The target is UPF0145 protein J4G00_10665 from an Actinomycetes bacterium.

Target sequence: MLLSTTSEVPGHTITAYKGMVISQVTAGRHLGKDVLAGVRDVFGGRSKSLEKDLEAARQQALSELAAKAQQIGANAVVGIRLDMENVAGSMLLFVGQGTAVTATRG

Starting nanobody, numbered sequentially along the chain: QVQLVESGGGSVQAGGSLRLSCAASGSIFGVILMGWYRQAPGKQRELVAAILNNGQIFYADFVKGRFTISRDNAKNTVYLQMNSLKPEDTAVYYCKALIIRLRPPSSTKSYWGQGTQVTVSS

Structure prediction before any mutation:
Amino acid sequence: MLLSTTSEVPGHTITAYKGMVISQVTAGRHLGKDVLAGVRDVFGGRSKSLEKDLEAARQQALSELAAKAQQIGANAVVGIRLDMENVAGSMLLFVGQGTAVTATRG
Amino acid sequence: QVQLVESGGGSVQAGGSLRLSCAASGSIFGVILMGWYRQAPGKQRELVAAILNNGQIFYADFVKGRFTISRDNAKNTVYLQMNSLKPEDTAVYYCKALIIRLRPPSSTKSYWGQGTQVTVSS
Repeated sequence: MLLSTTSEVPGHTITAYKGMVISQVTAGRHLGKDVLAGVRDVFGGRSKSLEKDLEAARQQALSELAAKAQQIGANAVVGIRLDMENVAGSMLLFVGQGTAVTATRG
Repeated sequence: QVQLVESGGGSVQAGGSLRLSCAASGSIFGVILMGWYRQAPGKQRELVAAILNNGQIFYADFVKGRFTISRDNAKNTVYLQMNSLKPEDTAVYYCKALIIRLRPPSSTKSYWGQGTQVTVSS
């Protein structure tokens, strides 16, 4: 799975547009009891531990974009954007989006 | 542009129930999150409940099972069923939507409703 923040995949030609893909990953402390599967950790402690947990959330958001693109028959995602939203106090939502495409070398 | 329309607020006695609804319309590709926030006079706006398009639900601790958030994806509408209302729940309730727009630049944006008053009498 090829990932690009630009509209192109270097050294490739886009042959089909499969659709938009979206990923959502939460990172936060002391989440409510109704938090469903997909939230890996509740953060606490020092600022350096928080930095590692935020980086993990960003990486998971990209990984989920790639997985969703593969599910709809793509081999690349172009125009990737990651946004972060504060939902409540210590809870952050990472939103990834991009366009799933098929691309061939050349 | 995106528009949020809230309804269902009003006055009720302690122990009563209200059902809020909020519909999103306009140039919407996808609705990532819909939720309810509230603001009492002199206080900061606080999350009540939120629901993501993947089915994840978040409730504030003060809800304690009294409120239920639900979503009709076909109508881009979120509901808040509020039971066992207390005077402390008196506030303006705002609908929030985090939306992916169809038009460039493509981005997520937050939109807020005008708010609906909920008043709970002792």

All structures and changes in binding described here were predicted by computation, not measured.

The first mutant, L52S in the nanobody's CDR2, was predicted to be very harmful. L52 had rested against target L93, and with serine no reliable complex could be modelled. A small polar side chain probably could not replace that hydrophobic contact. The starting design was kept.

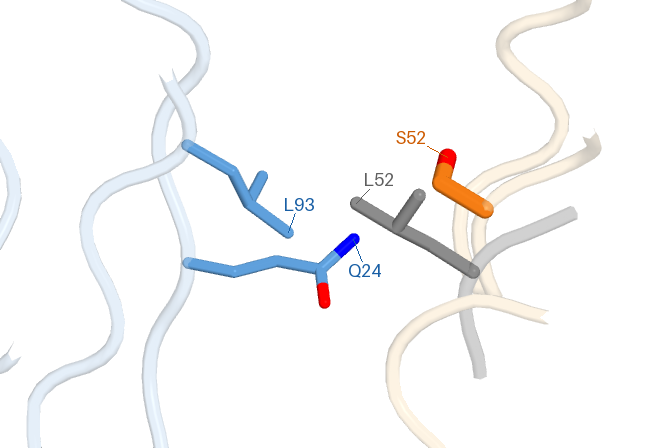
L52S beside target Q24 and L93, with the old side chain in gray, the new one in orange and target residues in blue. Dashes in these pictures mark polar contacts in a single prediction; the text follows the consensus of the predictions, so the two can differ.

The CDR2 pair L52I and F58I was predicted to improve binding. Position 52 traded target L93 for target Q24, which the binder's I32 stopped touching. F58 had spanned target T26, V35 and M91, whereas I58 held only M91, and the binder's Q56 gained a hydrogen bond to target T26. Smaller bulk at 58 may have let the loop settle differently, but neither mutation could be credited alone. This became the best design so far.

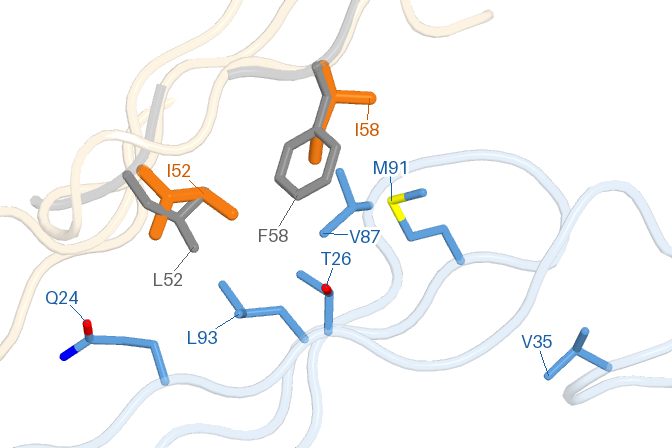
L52I and F58I among target Q24, T26, V35, V87, M91 and L93.

Combining I52A with T108Y in CDR3 was strongly disfavored by the calculation. I52 had leaned on target Q24 and T108 on target V95, but the mutant had no dependable binding pose. Alanine may have left a gap, or tyrosine may have crowded the target's strands. Both mutations were dropped.

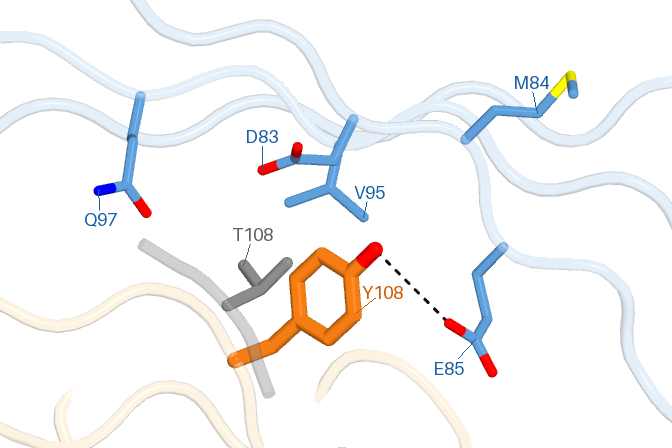
T108Y near target D83, M84, E85, V95 and Q97.

I52T with K96L was predicted to impair binding severely and was discarded. Again the complex could not be modelled with confidence. Threonine kept isoleucine's branching but was smaller and more polar. Leucine could supply neither K96's salt bridge to target E85 nor its hydrogen bond to the backbone of target N86. Either loss might have been responsible.

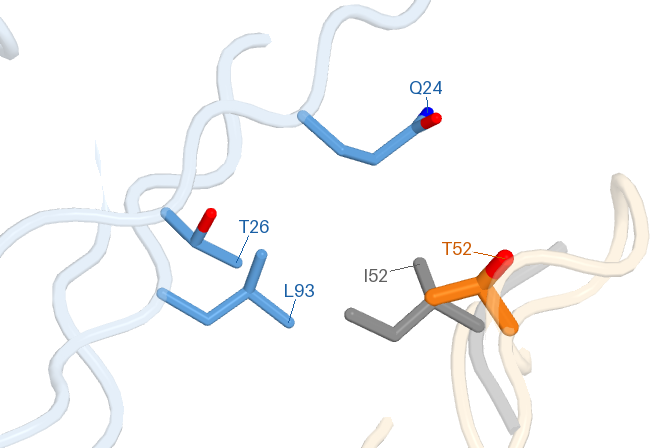
I52T laid onto the earlier design's pose, with target Q24, T26 and L93.

G30I, in CDR1, was predicted to be helpful. Glycine had made no lasting contact, while isoleucine reached target I22. The binder's I100 let go of that residue, and the backbone of its S106 gained a hydrogen bond to target Q97. Giving position 30 a side chain to cover a nonpolar strand residue was the likely benefit. The mutant became the best design so far.

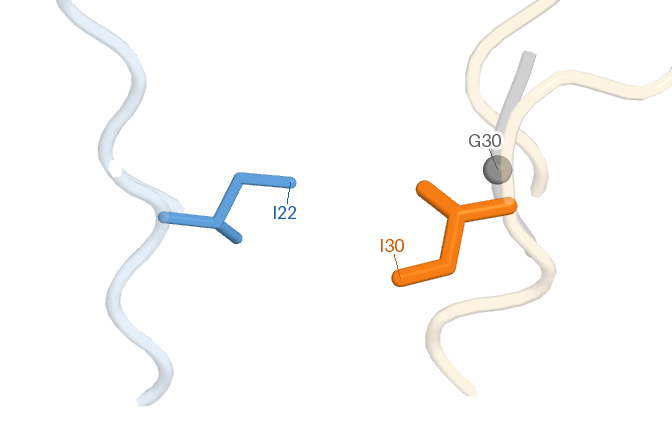
G30I next to target I22.

The mutant carrying I30E and S107A was predicted to be harmless but no better. E30 still lay against target I22, presumably through its methylene groups, and the binder's I100 returned there. Position 107 only grazed target R81 and D83 with either side chain. Reaching target I22 seemed to matter more than being fully hydrophobic. Neither mutation was carried forward.

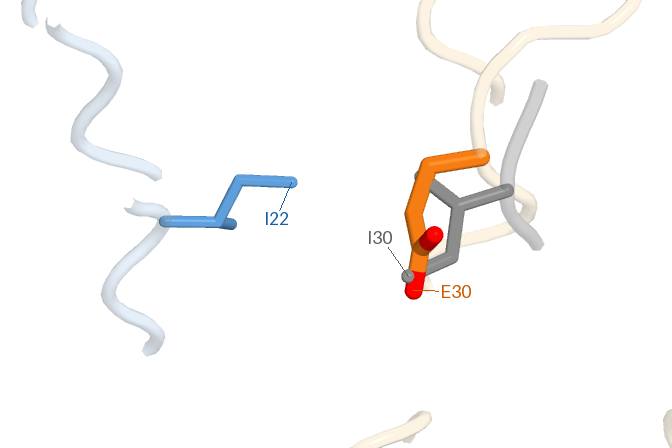
I30E next to target I22.

S106N in CDR3 left predicted binding essentially unchanged. The backbone hydrogen bond to target Q97 disappeared, and the binder's T108 lost its backbone bond to target D83 and its contact with target V95. The binder's I100 regained target I22, perhaps compensating. The best design so far kept S106.

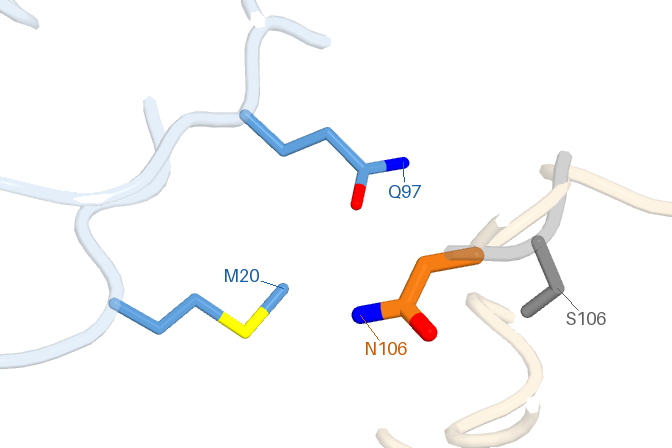
S106N near target M20 and Q97.

Together, I52F, I58P, S106Y and T108S were heavily disfavored by the calculation. The nanobody shifted: F52 left target Q24 and touched target V87 and L93, P58 moved from target M91 to V39, and the binder's L33 lost target V87. Y106 exchanged the backbone bond to target Q97 for packing against target M20, Q97 and G98. S108 kept its hydrogen bonds to target D83 but lost target V95. A bulky ring and a proline may have distorted CDR2, though no single cause was isolated. The mutant was rejected despite its new contacts.

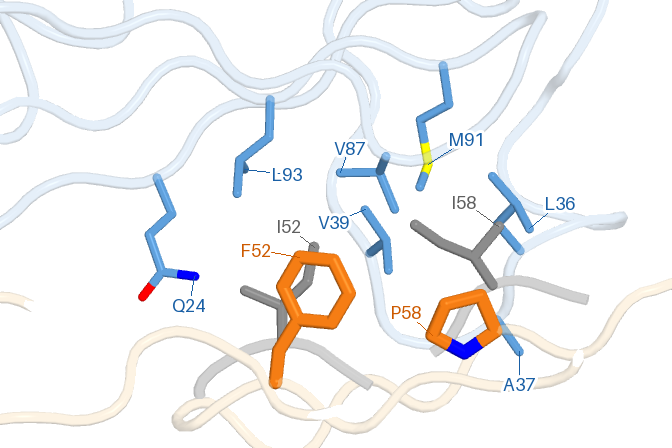
I52F and I58P among target Q24, L36, A37, V39, V87, M91 and L93.

The combination of N53R, I57L, S106N and T108L was predicted to improve binding. The pose moved, and R53 lay against target Q24, which N53 had only brushed, although this put it near the like charge of target K68. The binder's N54 gained a backbone hydrogen bond to target Q24. Position 57 stayed clear of the target, and N106 retained the backbone bond to target Q97. L108 gave up threonine's hydrogen bonds to target D83 but still covered target D83 and V95. Elsewhere in the binder, I100 regained target I22 and K96 lost its bond to target N86. A closer fit around target Q24 may have outweighed the losses, but the credit belonged to the set. All four mutations entered the best design so far.

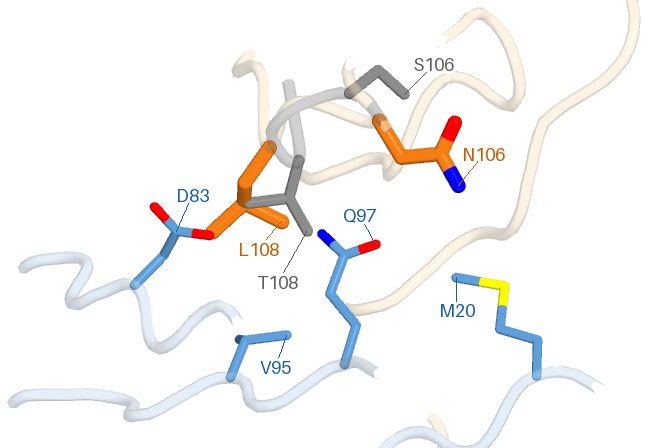
T108L and S106N with target M20, D83, V95 and Q97.

L33F in CDR1 was neutral in the calculation. Phenylalanine touched target V87 and L93 just as leucine had, while the binder's R53 and I100 slipped off target Q24 and I22, respectively. The hydrophobic patch apparently accepted a ring without rewarding it, and L33 stayed.

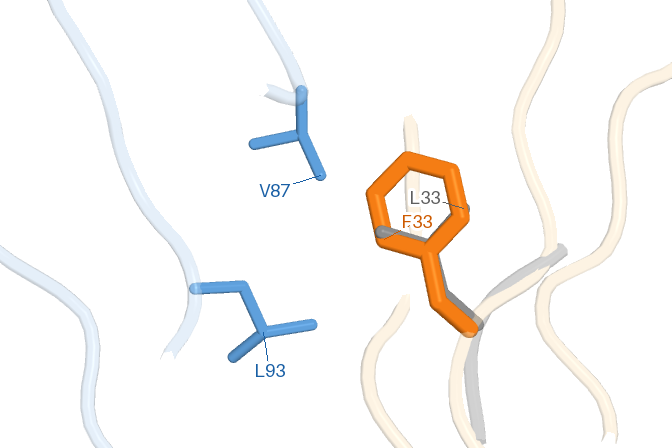
L33F against target V87 and L93.

L57F with S107Y was predicted to be harmless, with no real gain. Position 57 still made no steady contact. Y107 lay against target R81, which serine had scarcely reached. Aromatic rings often pair well with arginine, but this contact brought no evident benefit, and neither mutation was kept.

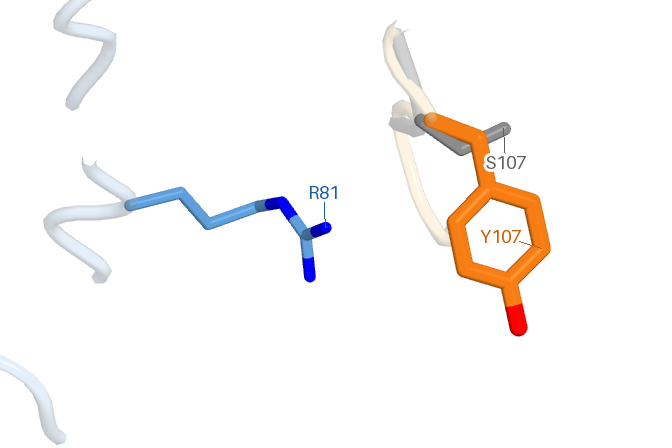
S107Y beside target R81.

Pairing I52L with R103P was predicted to be harmful. Isoleucine had packed against target Q24, while leucine only skimmed target Q24, T26 and L93. The binder's L33, R53 and Q56 also lost packing, although its I32 gained contacts with target I22 and Q24. Position 103 had no stable contact in either form. Isoleucine's shape probably suited this pose better, but proline could also have altered CDR3. The mutant was set aside.

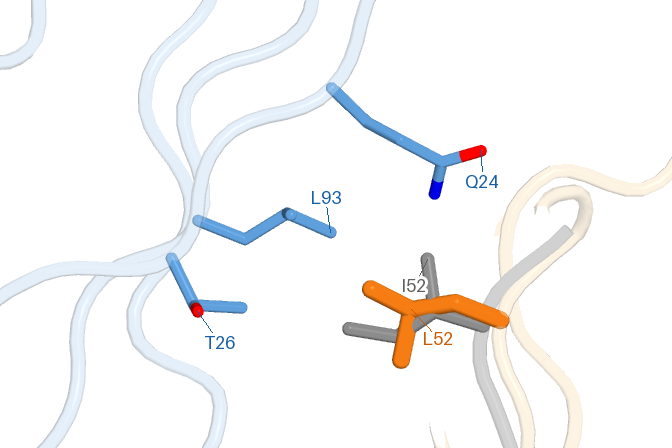
I52L near target Q24, T26 and L93.

I30M and I58K together were predicted to impair binding greatly. M30 kept target I22 but lost target M20, while K58 touched target T26 as well as M91. The pose shifted, costing the binder's Q56 its packing on target T26 and its N106 the bond to target Q97. Since position 30 had earlier tolerated glutamate, a charge beside nonpolar target M91 was the likelier, though unproven, culprit. Both were rejected.

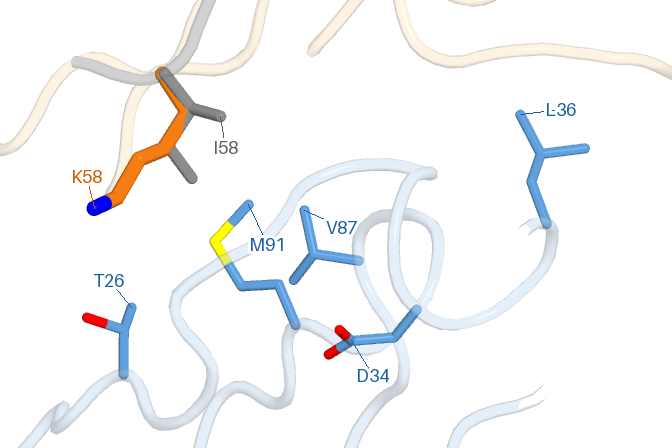
I58K with target T26, D34, L36, V87 and M91.

The calculation strongly disfavored the set L33W, R53T, Y59N and L102V. W33 kept target V87 but lost L93, and the shorter V102 no longer reached target M20. T53 hydrogen-bonded to target Q24 and removed the like-charge pairing with target K68, while position 59 remained out of contact. The binder's I52 lost target Q24, and its K96 lost the salt bridge to target E85. Oversized tryptophan may have unsettled these neighbors, but the mutations were not tested separately. None was kept.

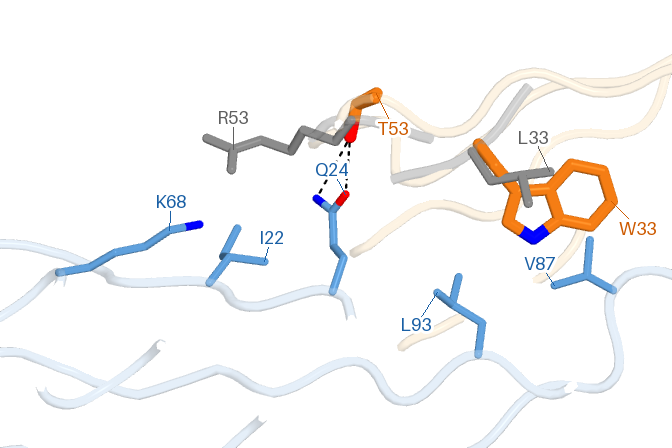
L33W and R53T among target I22, Q24, K68, V87 and L93.

N54M with Y59I was predicted to impair binding and was not adopted. N54 had packed against target Q24 and made two backbone-involving hydrogen bonds with it, whereas methionine made only glancing contact with target Q24 and K68. The binder's Q56 also lost its packing on target T26. Position 59 touched nothing steadily before or after, so the lost polar pairing was the more plausible cause.

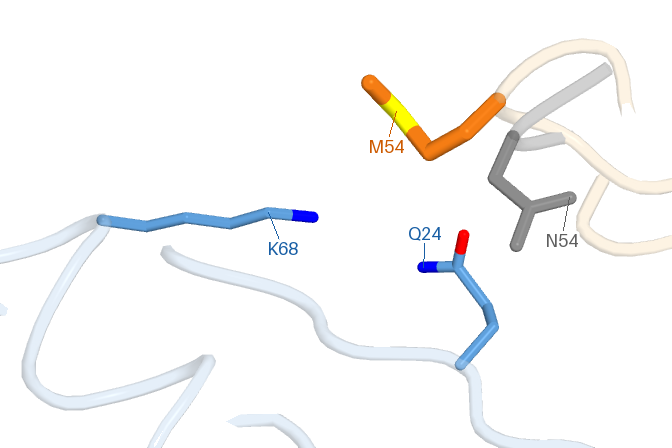
N54M near target Q24 and K68.

I58L made no appreciable difference to predicted binding. Leucine sat against target M91 as isoleucine had, suggesting that either medium-sized aliphatic side chain fitted. I58 was retained.

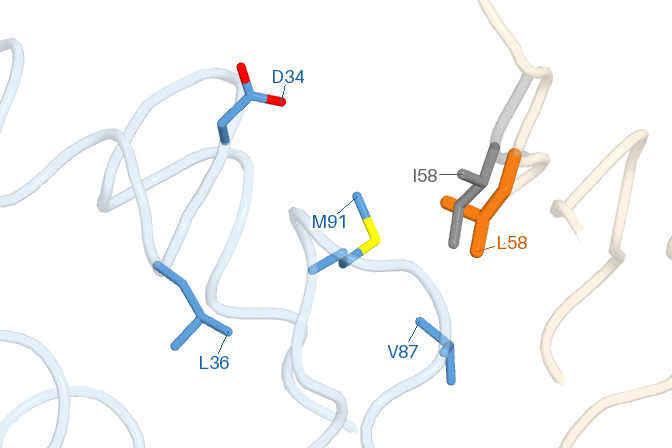
I58L with target D34, L36, V87 and M91.

The best design overall carried G30I, L52I, N53R, I57L, F58I, S106N and T108L. It had a confidently modelled interface and was predicted to bind far better than the starting nanobody.

Final sequence: QVQLVESGGGSVQAGGSLRLSCAASGSIFIVILMGWYRQAPGKQRELVAAIIRNGQLIYADFVKGRFTISRDNAKNTVYLQMNSLKPEDTAVYYCKALIIRLRPPNSLKSYWGQGTQVTVSS

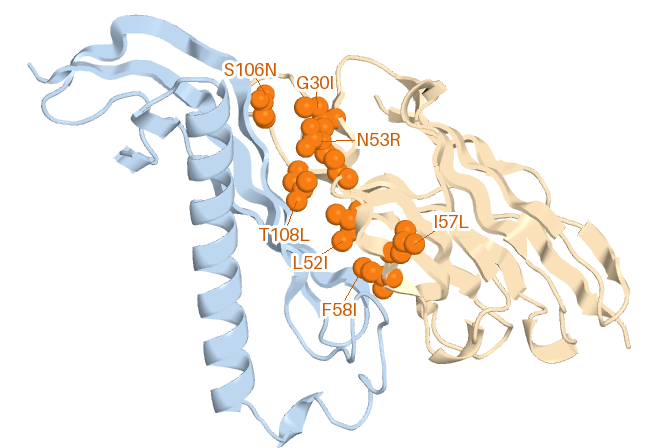
The final complex, with the target in pale blue, the binder in pale orange and side chains that differ from the start as orange spheres.

The predictions favored a binder that covered the target's nonpolar strand residues with mostly medium-sized hydrophobic side chains. Binder I30, I100 and L102 shared the patch at target M20 and I22, L33 met target V87 and L93, I58 met target M91, and I32 and L108 met target V95. Leucine served equally well at 58, as did phenylalanine at 33, and position 30 seemed mainly to need enough reach.

Around target Q24, the predictions favored isoleucine at binder position 52, accompanied by R53 and the hydrogen-bonding N54. The other polar anchors were binder Q56 with target T26, K96 and S110 with target E85, Y37 with the backbone of target V87, and the backbone of N106 with target Q97. Binder positions 57 and 107 appeared permissive.

The clearest thing to avoid was serine at binder position 52. Alanine, threonine or phenylalanine there, proline or lysine at 58, tryptophan at 33 and replacement of N54 or K96 were also suspect, though each was disfavored only alongside other mutations.